Designing a nanobody against ClpS

The target is the ATP-dependent Clp protease adapter protein ClpS from Pelagibacterium: MSDTSTKQRTQTKLKTARPKLHKVILINDDYTPREFVVKVLESVFRLAEPQAESIMMTAHQKGAAVIAVYTKEIAETKADEAIELSQQFGFPLMVTTEPEE

The starting binder is a 124-residue nanobody: DVQLVESGGGLVQPGGSLRLSCAYSGSSVSNGILDWYRQAPGKERELVAGIGRRISTGADSTNYADSVKGRFTISRDSAKNTVYLQMNSLKPEDTAVYYCNAFAVVNGVLGSYWGQGTQVTVSS

A model of the two together, with the target as the first chain:
Amino acid sequence: MSDTSTKQRTQTKLKTARPKLHKVILINDDYTPREFVVKVLESVFRLAEPQAESIMMTAHQKGAAVIAVYTKEIAETKADEAIELSQQFGFPLMVTTEPEE
Amino acid sequence: DVQLVESGGGLVQPGGSLRLSCAYSGSSVSNGILDWYRQAPGKERELVAGIGRRISTGADSTNYADSVKGRFTISRDSAKNTVYLQMNSLKPEDTAVYYCNAFAVVNGVLGSYWGQGTQVTVSS
Repeated sequence: MSDTSTKQRTQTKLKTARPKLHKVILINDDYTPREFVVKVLESVFRLAEPQAESIMMTAHQKGAAVIAVYTKEIAETKADEAIELSQQFGFPLMVTTEPEE
Repeated sequence: DVQLVESGGGLVQPGGSLRLSCAYSGSSVSNGILDWYRQAPGKERELVAGIGRRISTGADSTNYADSVKGRFTISRDSAKNTVYLQMNSLKPEDTAVYYCNAFAVVNGVLGSYWGQGTQVTVSS
């Protein structure tokens, strides 16, 4: 990989943009229990418990935390799964996506 | 009160199969998340597989650790209040204590409930 050999793309016509990676972002709130947030991070995002606890604490302390980065479609699917699970349990957890760049 | 009891662990040769069972009590548990975790000696506990019910469709939603995808299958029989983990093509690195976890709202209170664990040993 090391990659620097693609610095100039042939672009005769606009063909396609490469898929961008997207961040999935955990948004802090005052109602969702911390243990539930950790469970979502483990179940939906497959994070190990210590990493999930760290991300939850970052969101608590800073208002938001990046959970993970995926292609757009996967990021949106994962965010939707997290939100649906939260609704199922009766919590207002918010998870959003945005382009990484 | 929620109780979970794992069974089905044992000693098996590499390439073999085992089926773990987790019998749970409590009617609210079926609406929660039911997971299998494992912990090998000297390692942190890790989520292996999970099953929940998707409210929008009523269908089960499953997830797996990358290390077990294609080899392990989680399923449940709600009529028997039991979750299963079918483990195929077992490897020595699957050796661990396997724990059943239920994560559910019970009587309006969120709780996490664990079984006692069952040992799986994969060795020649």

The site on ClpS is mostly helical. One stretch presents E35, F36, K39, E42, S43 and V44, another presents E81, E84, L85, Q88 and F89, and loops add P33, R46 and F91. Numbering is sequential along each chain and follows no antibody scheme.

At the start, the binder's I33, F103 and L110 lie against the hydrophobic part of this surface, its D35 pairs with target K39, and its CDR2 hydrogen-bonds to target E84 and Q88. Each mutant is compared with the parent, the best design so far, and swaps always name binder residues. All structures and outcomes here are model predictions, untested by experiment.

1. With A104V and S112H, both in CDR3, the mutant is predicted to bind better. S112 has no stable contact, whereas histidine hydrogen-bonds to target E35. Position 104 only grazes target F89 either way, but neighbouring V105 now packs against target F89 and F91. Although a few contacts elsewhere go and neither swap can be credited alone, both carry forward in the new parent.

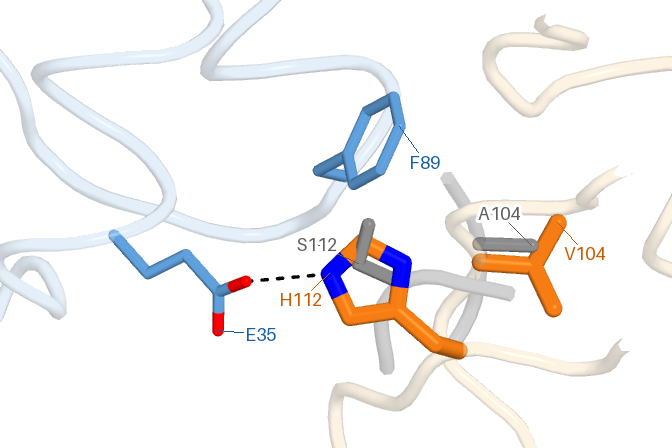
A104V and S112H near target E35 and F89, with old side chains gray, new ones orange and target residues blue. Dashes in these pictures mark polar contacts in a single prediction; a bond that most other predictions lack is treated as absent in the text.

2. S56T, in CDR2, leaves predicted binding essentially unchanged. Serine makes two hydrogen bonds to target E84, one involving backbone, while threonine hardly reaches it. The contacts do not explain why this costs so little. The parent stays.

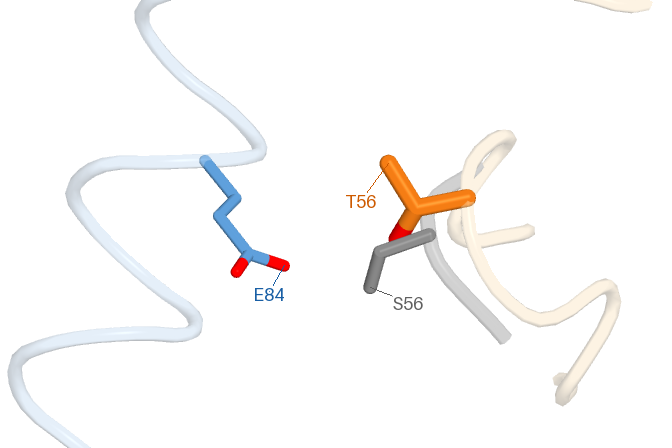
S56T beside target E84.

3. A mutant combining G32K in CDR1 and R53K in CDR2 is predicted to bind far worse. In the parent, G32 brushes target F89 and R53 makes a backbone hydrogen bond to target Q88. The mutant cannot be placed reliably. A long, charged side chain may not fit where glycine sat, but the two effects cannot be separated.

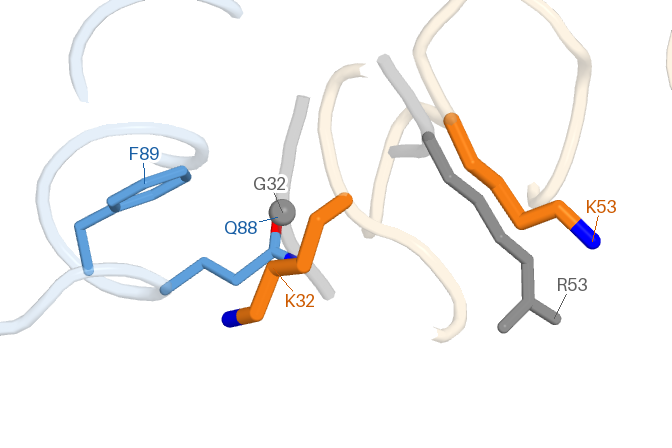
G32K and R53K with target Q88 and F89.

4. H112E, in CDR3, is predicted to bind much worse. The histidine's hydrogen bond to target E35 disappears, and glutamate finds no lasting partner. Repulsion between two carboxylates is a plausible contributor.

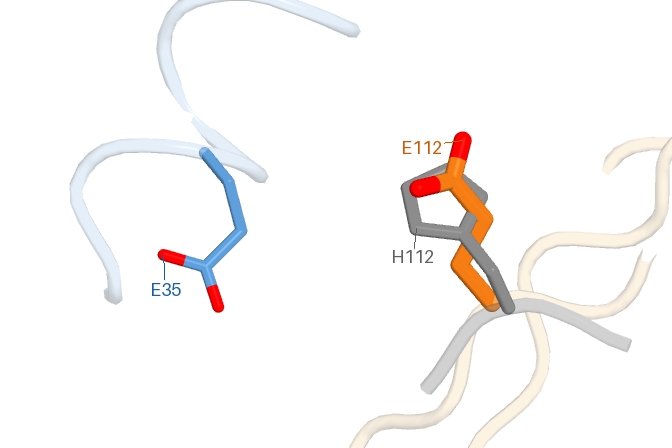
H112E near target E35.

5. Pairing S56T with V105I in CDR3 gives worse predicted binding. Threonine keeps both bonds to target E84 this time, but isoleucine only skims target F89 and F91, where valine packs well. Binder R54 also loses its salt bridge to target E81. Since S56T alone makes little difference, V105I is the likelier cause.

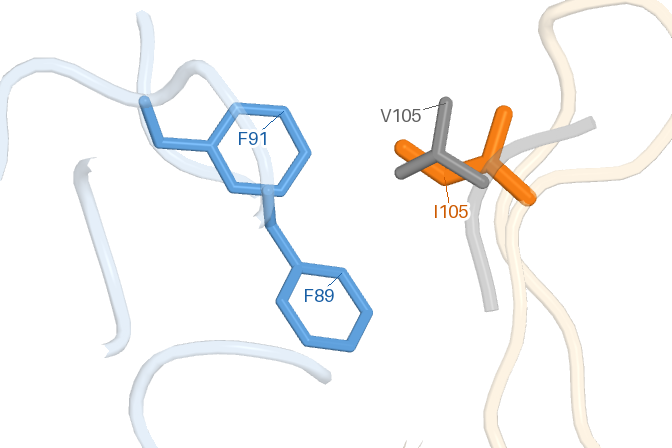
V105I beside target F89 and F91.

6. The CDR3 mutant L110M is predicted to bind worse. Methionine covers the same target residues as leucine, P33, F36, F89 and F91, but binder V105 loses its packing on F91. With gains elsewhere too, the explanation is uncertain; branched leucine may fit this patch better than a flexible chain.

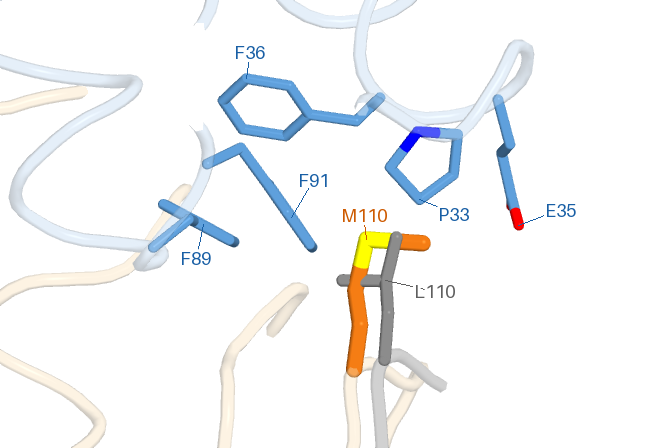
L110M among target P33, E35, F36, F89 and F91.

7. Swapping F103H in CDR3 makes predicted binding far worse. Phenylalanine lies against target E35, F36 and K39, and with histidine no dependable pose emerges. A smaller, polar ring probably substitutes poorly against an aromatic neighbour and the carbon stems of two charged residues.

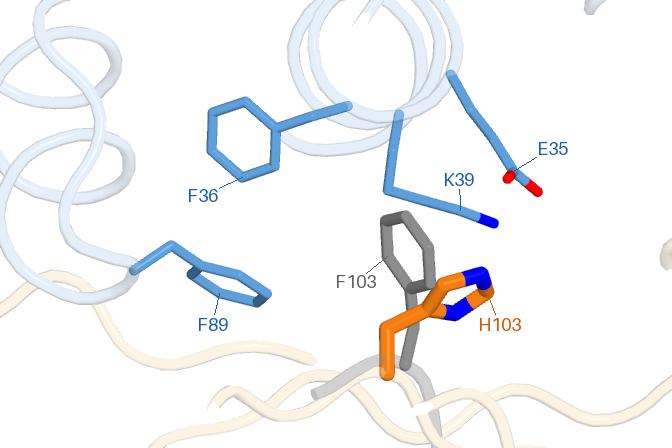
F103H laid onto the parent's pose, with target E35, F36, K39 and F89.

8. I33V, in CDR1, is predicted to bind far worse. Isoleucine packs against target K39 and F89, while the valine mutant has no convincing placement. Only one carbon is removed, which suggests that this position needs a close fit.

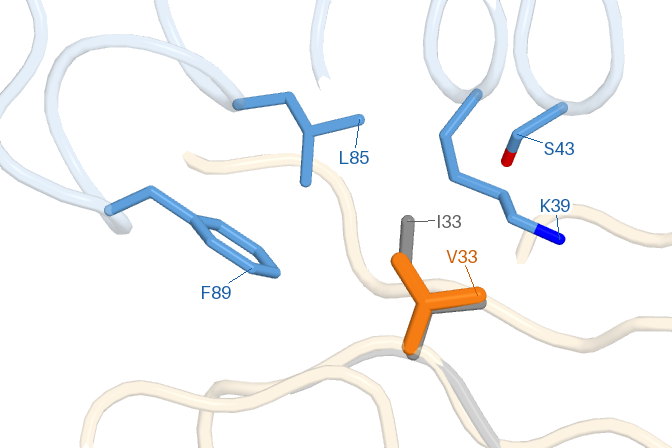
I33V overlaid on the parent's pose, with target K39, S43, L85 and F89.

9. Together, N31D in CDR1 and F103W in CDR3 are predicted to bind much worse. N31's backbone hydrogen bond to target Q88 fades to a slight touch. Tryptophan keeps the phenylalanine's contacts and adds target F89, yet binder I33 and Y37 lose target K39, and R53 loses its bond to Q88. The larger ring may displace its neighbours, though N31D could also be responsible.

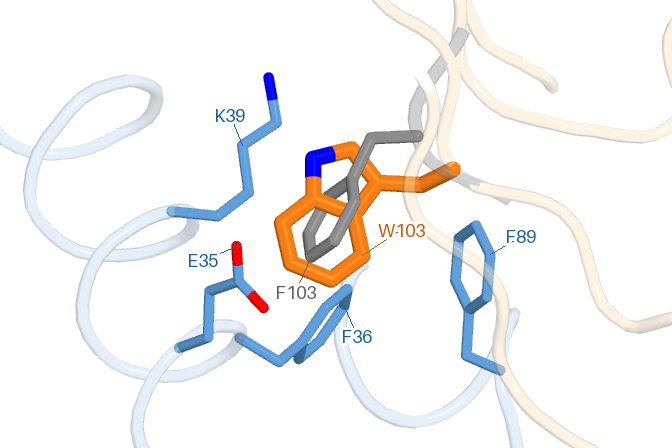
F103W against target E35, F36, K39 and F89.

10. The CDR2 double mutant R54Y and I55Y is predicted to bind worse. Y54 still lies against target E81 and E84 but cannot form arginine's salt bridges to them. Y55 keeps the packing on target Q88 and adds backbone hydrogen bonds to E84 and Q88, while binder N31 loses its own to Q88. Removing a positive charge beside two acids may outweigh the gains.

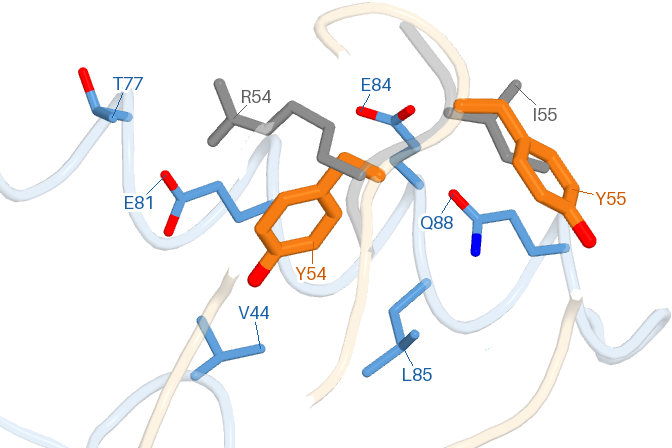
R54Y and I55Y with target V44, T77, E81, E84, L85 and Q88.

11. With I33W in CDR1 and V105W in CDR3, the mutant is predicted to bind far worse. Both original residues pack on target F89, with I33 also meeting K39 and V105 meeting F91. No trustworthy pose remains, perhaps because two bulky rings crowd the same surface.

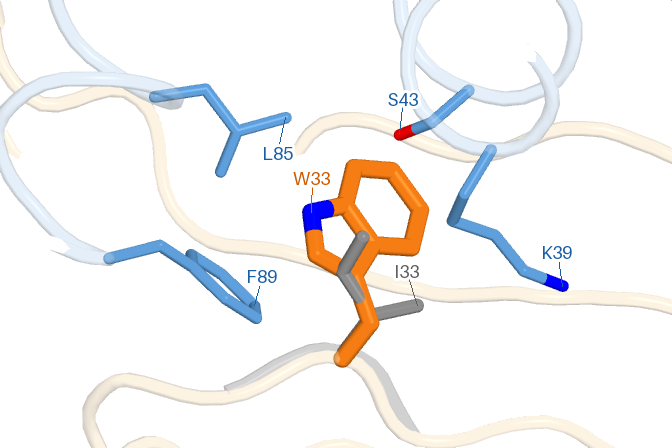
I33W superimposed on the parent's pose, with target K39, S43, L85 and F89.

12. I55N, in CDR2, is predicted to bind better. Asparagine keeps isoleucine's packing on target Q88 and adds a backbone hydrogen bond to it, and binder N63 gains contact with target R46. A small amide plausibly suits these polar surroundings and lets the loop settle. This mutant becomes the parent.

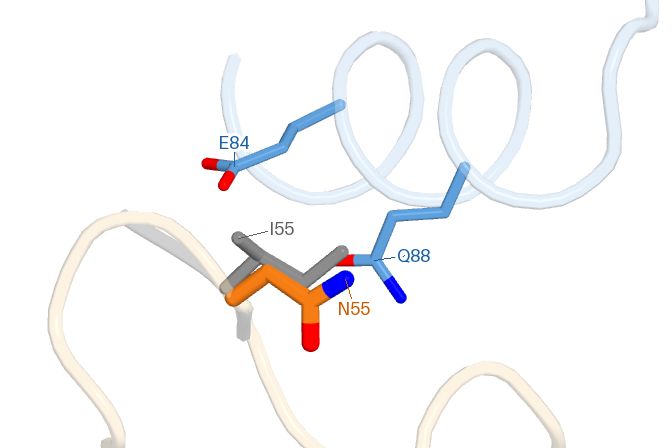
I55N beside target E84 and Q88.

13. Predicted binding is far worse with H112Q in CDR3. Histidine both packs against target E35 and hydrogen-bonds to it, whereas the glutamine mutant yields no reliable pose. Glutamine is neutral and can donate hydrogen bonds, so charge repulsion cannot be the whole story at 112. The ring's shape probably matters too.

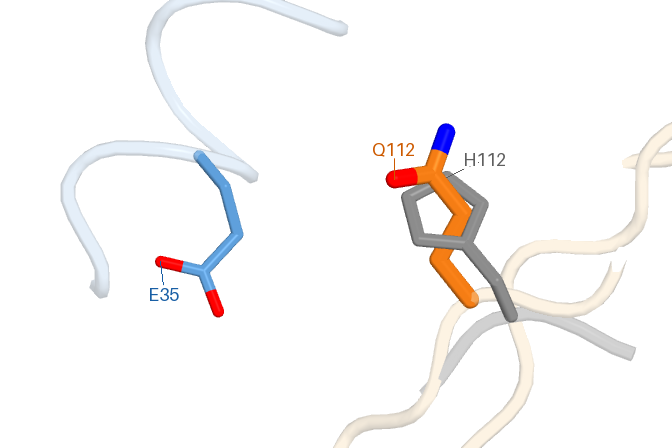
H112Q near target E35.

14. V105A, in CDR3, is predicted to bind much worse. Valine packs against target F89 and F91, while alanine just brushes F89. Binder F103 gains contact with F89, apparently without compensating. Taken with the isoleucine mutant, this suggests that valine is about the size the spot accepts.

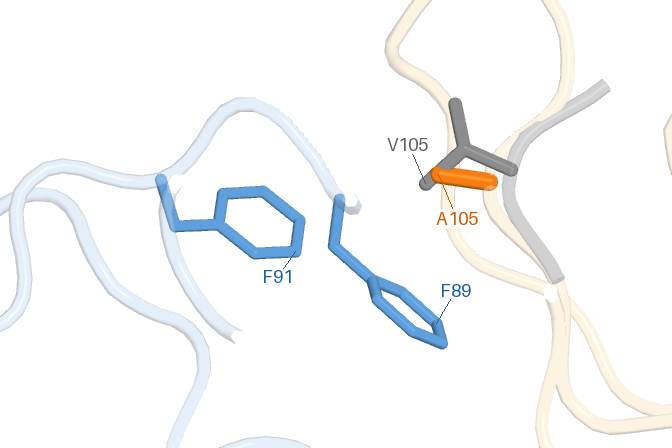
V105A beside target F89 and F91.

15. On its own, I33W in CDR1 is predicted to bind far worse. Tryptophan adds target F36, S43 and L85 to isoleucine's K39 and F89. However, binder Y37 loses its hydrogen bond to K39, and R54 and S56 each lose a contact with target E84. The ring seems to gain surface by disturbing polar contacts, so touching more residues need not help.

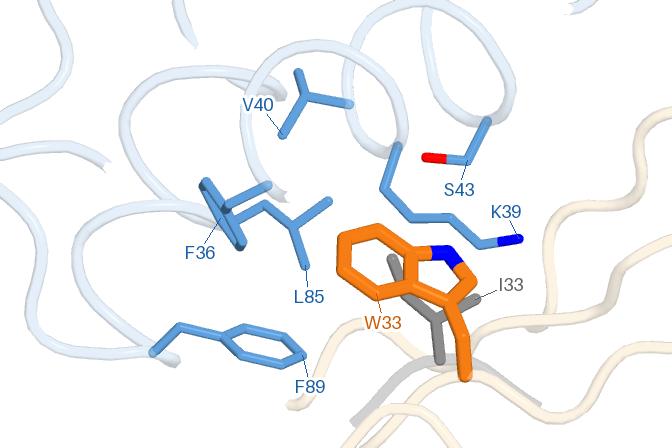
I33W among target F36, K39, V40, S43, L85 and F89.

16. R53K alone, in CDR2, is predicted to bind worse despite conserving charge. The backbone hydrogen bond to target Q88 is lost, as are binder N31's bond to Q88 and R54's salt bridge to target E84. Arginine may act indirectly, by supporting the loop's shape.

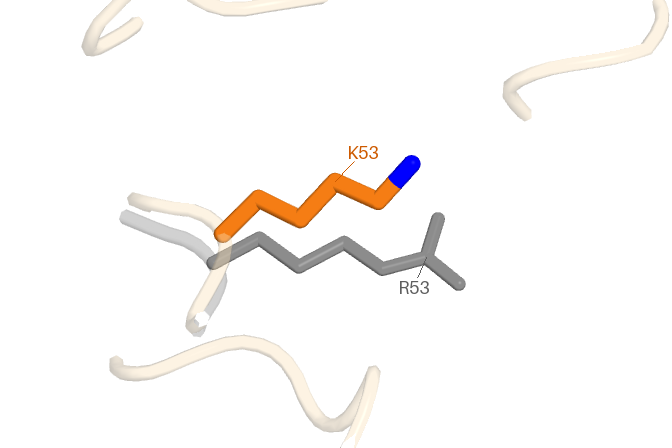
R53K, with no target residue close enough to be drawn.

17. The CDR2 mutant G52Y is predicted to bind better. Glycine makes no steady contact, but tyrosine packs against target S43, V44 and L85 and hydrogen-bonds to E81. Binder N55 gains a backbone bond to target E84, though N31 loses its bond to Q88. The ring appears to fill unused space, with its hydroxyl reaching an acid. This is the new parent.

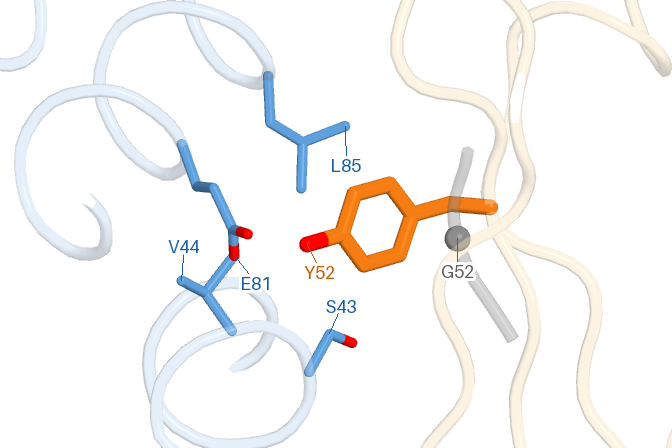
G52Y with target S43, V44, E81 and L85.

18. Y52M, at the same position, is predicted to bind worse. Methionine retains the packing on target S43, V44 and L85 but loses the hydrogen bond to E81, and binder N63 slips off target R46. Tyrosine's advantage probably comes from its hydroxyl, perhaps helped by its rigid ring.

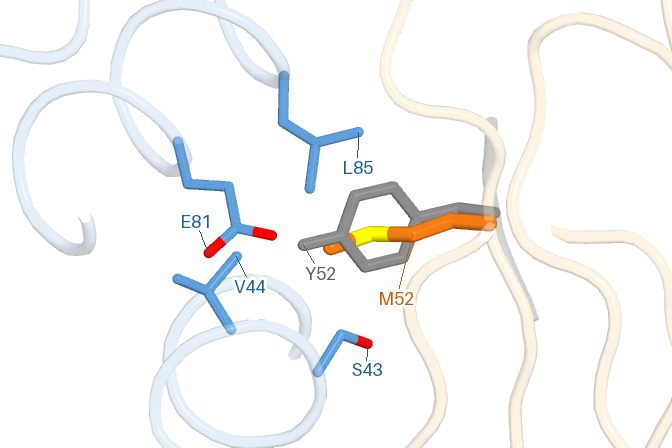
Y52M with target S43, V44, E81 and L85.

The best design overall is mutant 17, which carries G52Y, I55N, A104V and S112H. It has a confidently modelled interface and is predicted to bind far better than the start.

Its sequence is: DVQLVESGGGLVQPGGSLRLSCAYSGSSVSNGILDWYRQAPGKERELVAGIYRRNSTGADSTNYADSVKGRFTISRDSAKNTVYLQMNSLKPEDTAVYYCNAFVVVNGVLGHYWGQGTQVTVSS

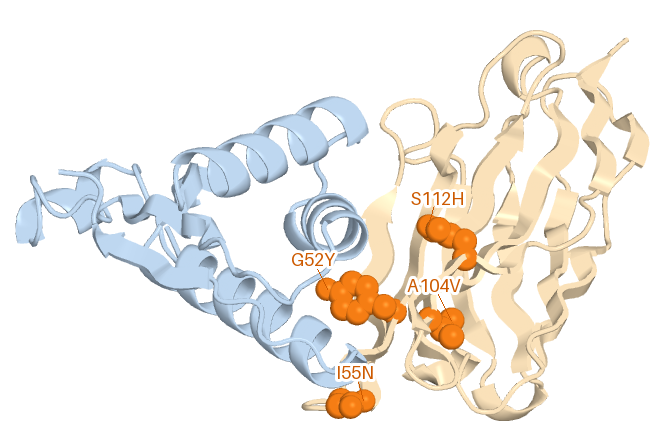
The whole final complex, with the target pale blue, the binder pale orange and side chains that differ from the start as orange spheres.

What does ClpS want from a binder? The predictions favor closely fitted hydrophobic side chains over target P33, F36, L85, F89 and F91: on the binder, isoleucine at 33, phenylalanine at 103, valine at 105 and leucine at 110. They also favor tyrosine at 52, covering target S43, V44 and L85 while bonding to E81.

Around that core, the favored partners are polar. Binder H112 meets target E35, R54 pairs with E81 and E84, and R53, N55 and S56 hydrogen-bond along E84 and Q88, with threonine tolerated at 56. Binder D35 and Y37 hold target K39 in the best design, though neither is tested by a swap.

The predictions argue against resizing the core residues in either direction, putting a polar ring at 103, replacing H112 with glutamate or glutamine, or treating lysine as equivalent to R53. Added bulk is favored where it fills empty space and keeps most of the surrounding polar contacts in place.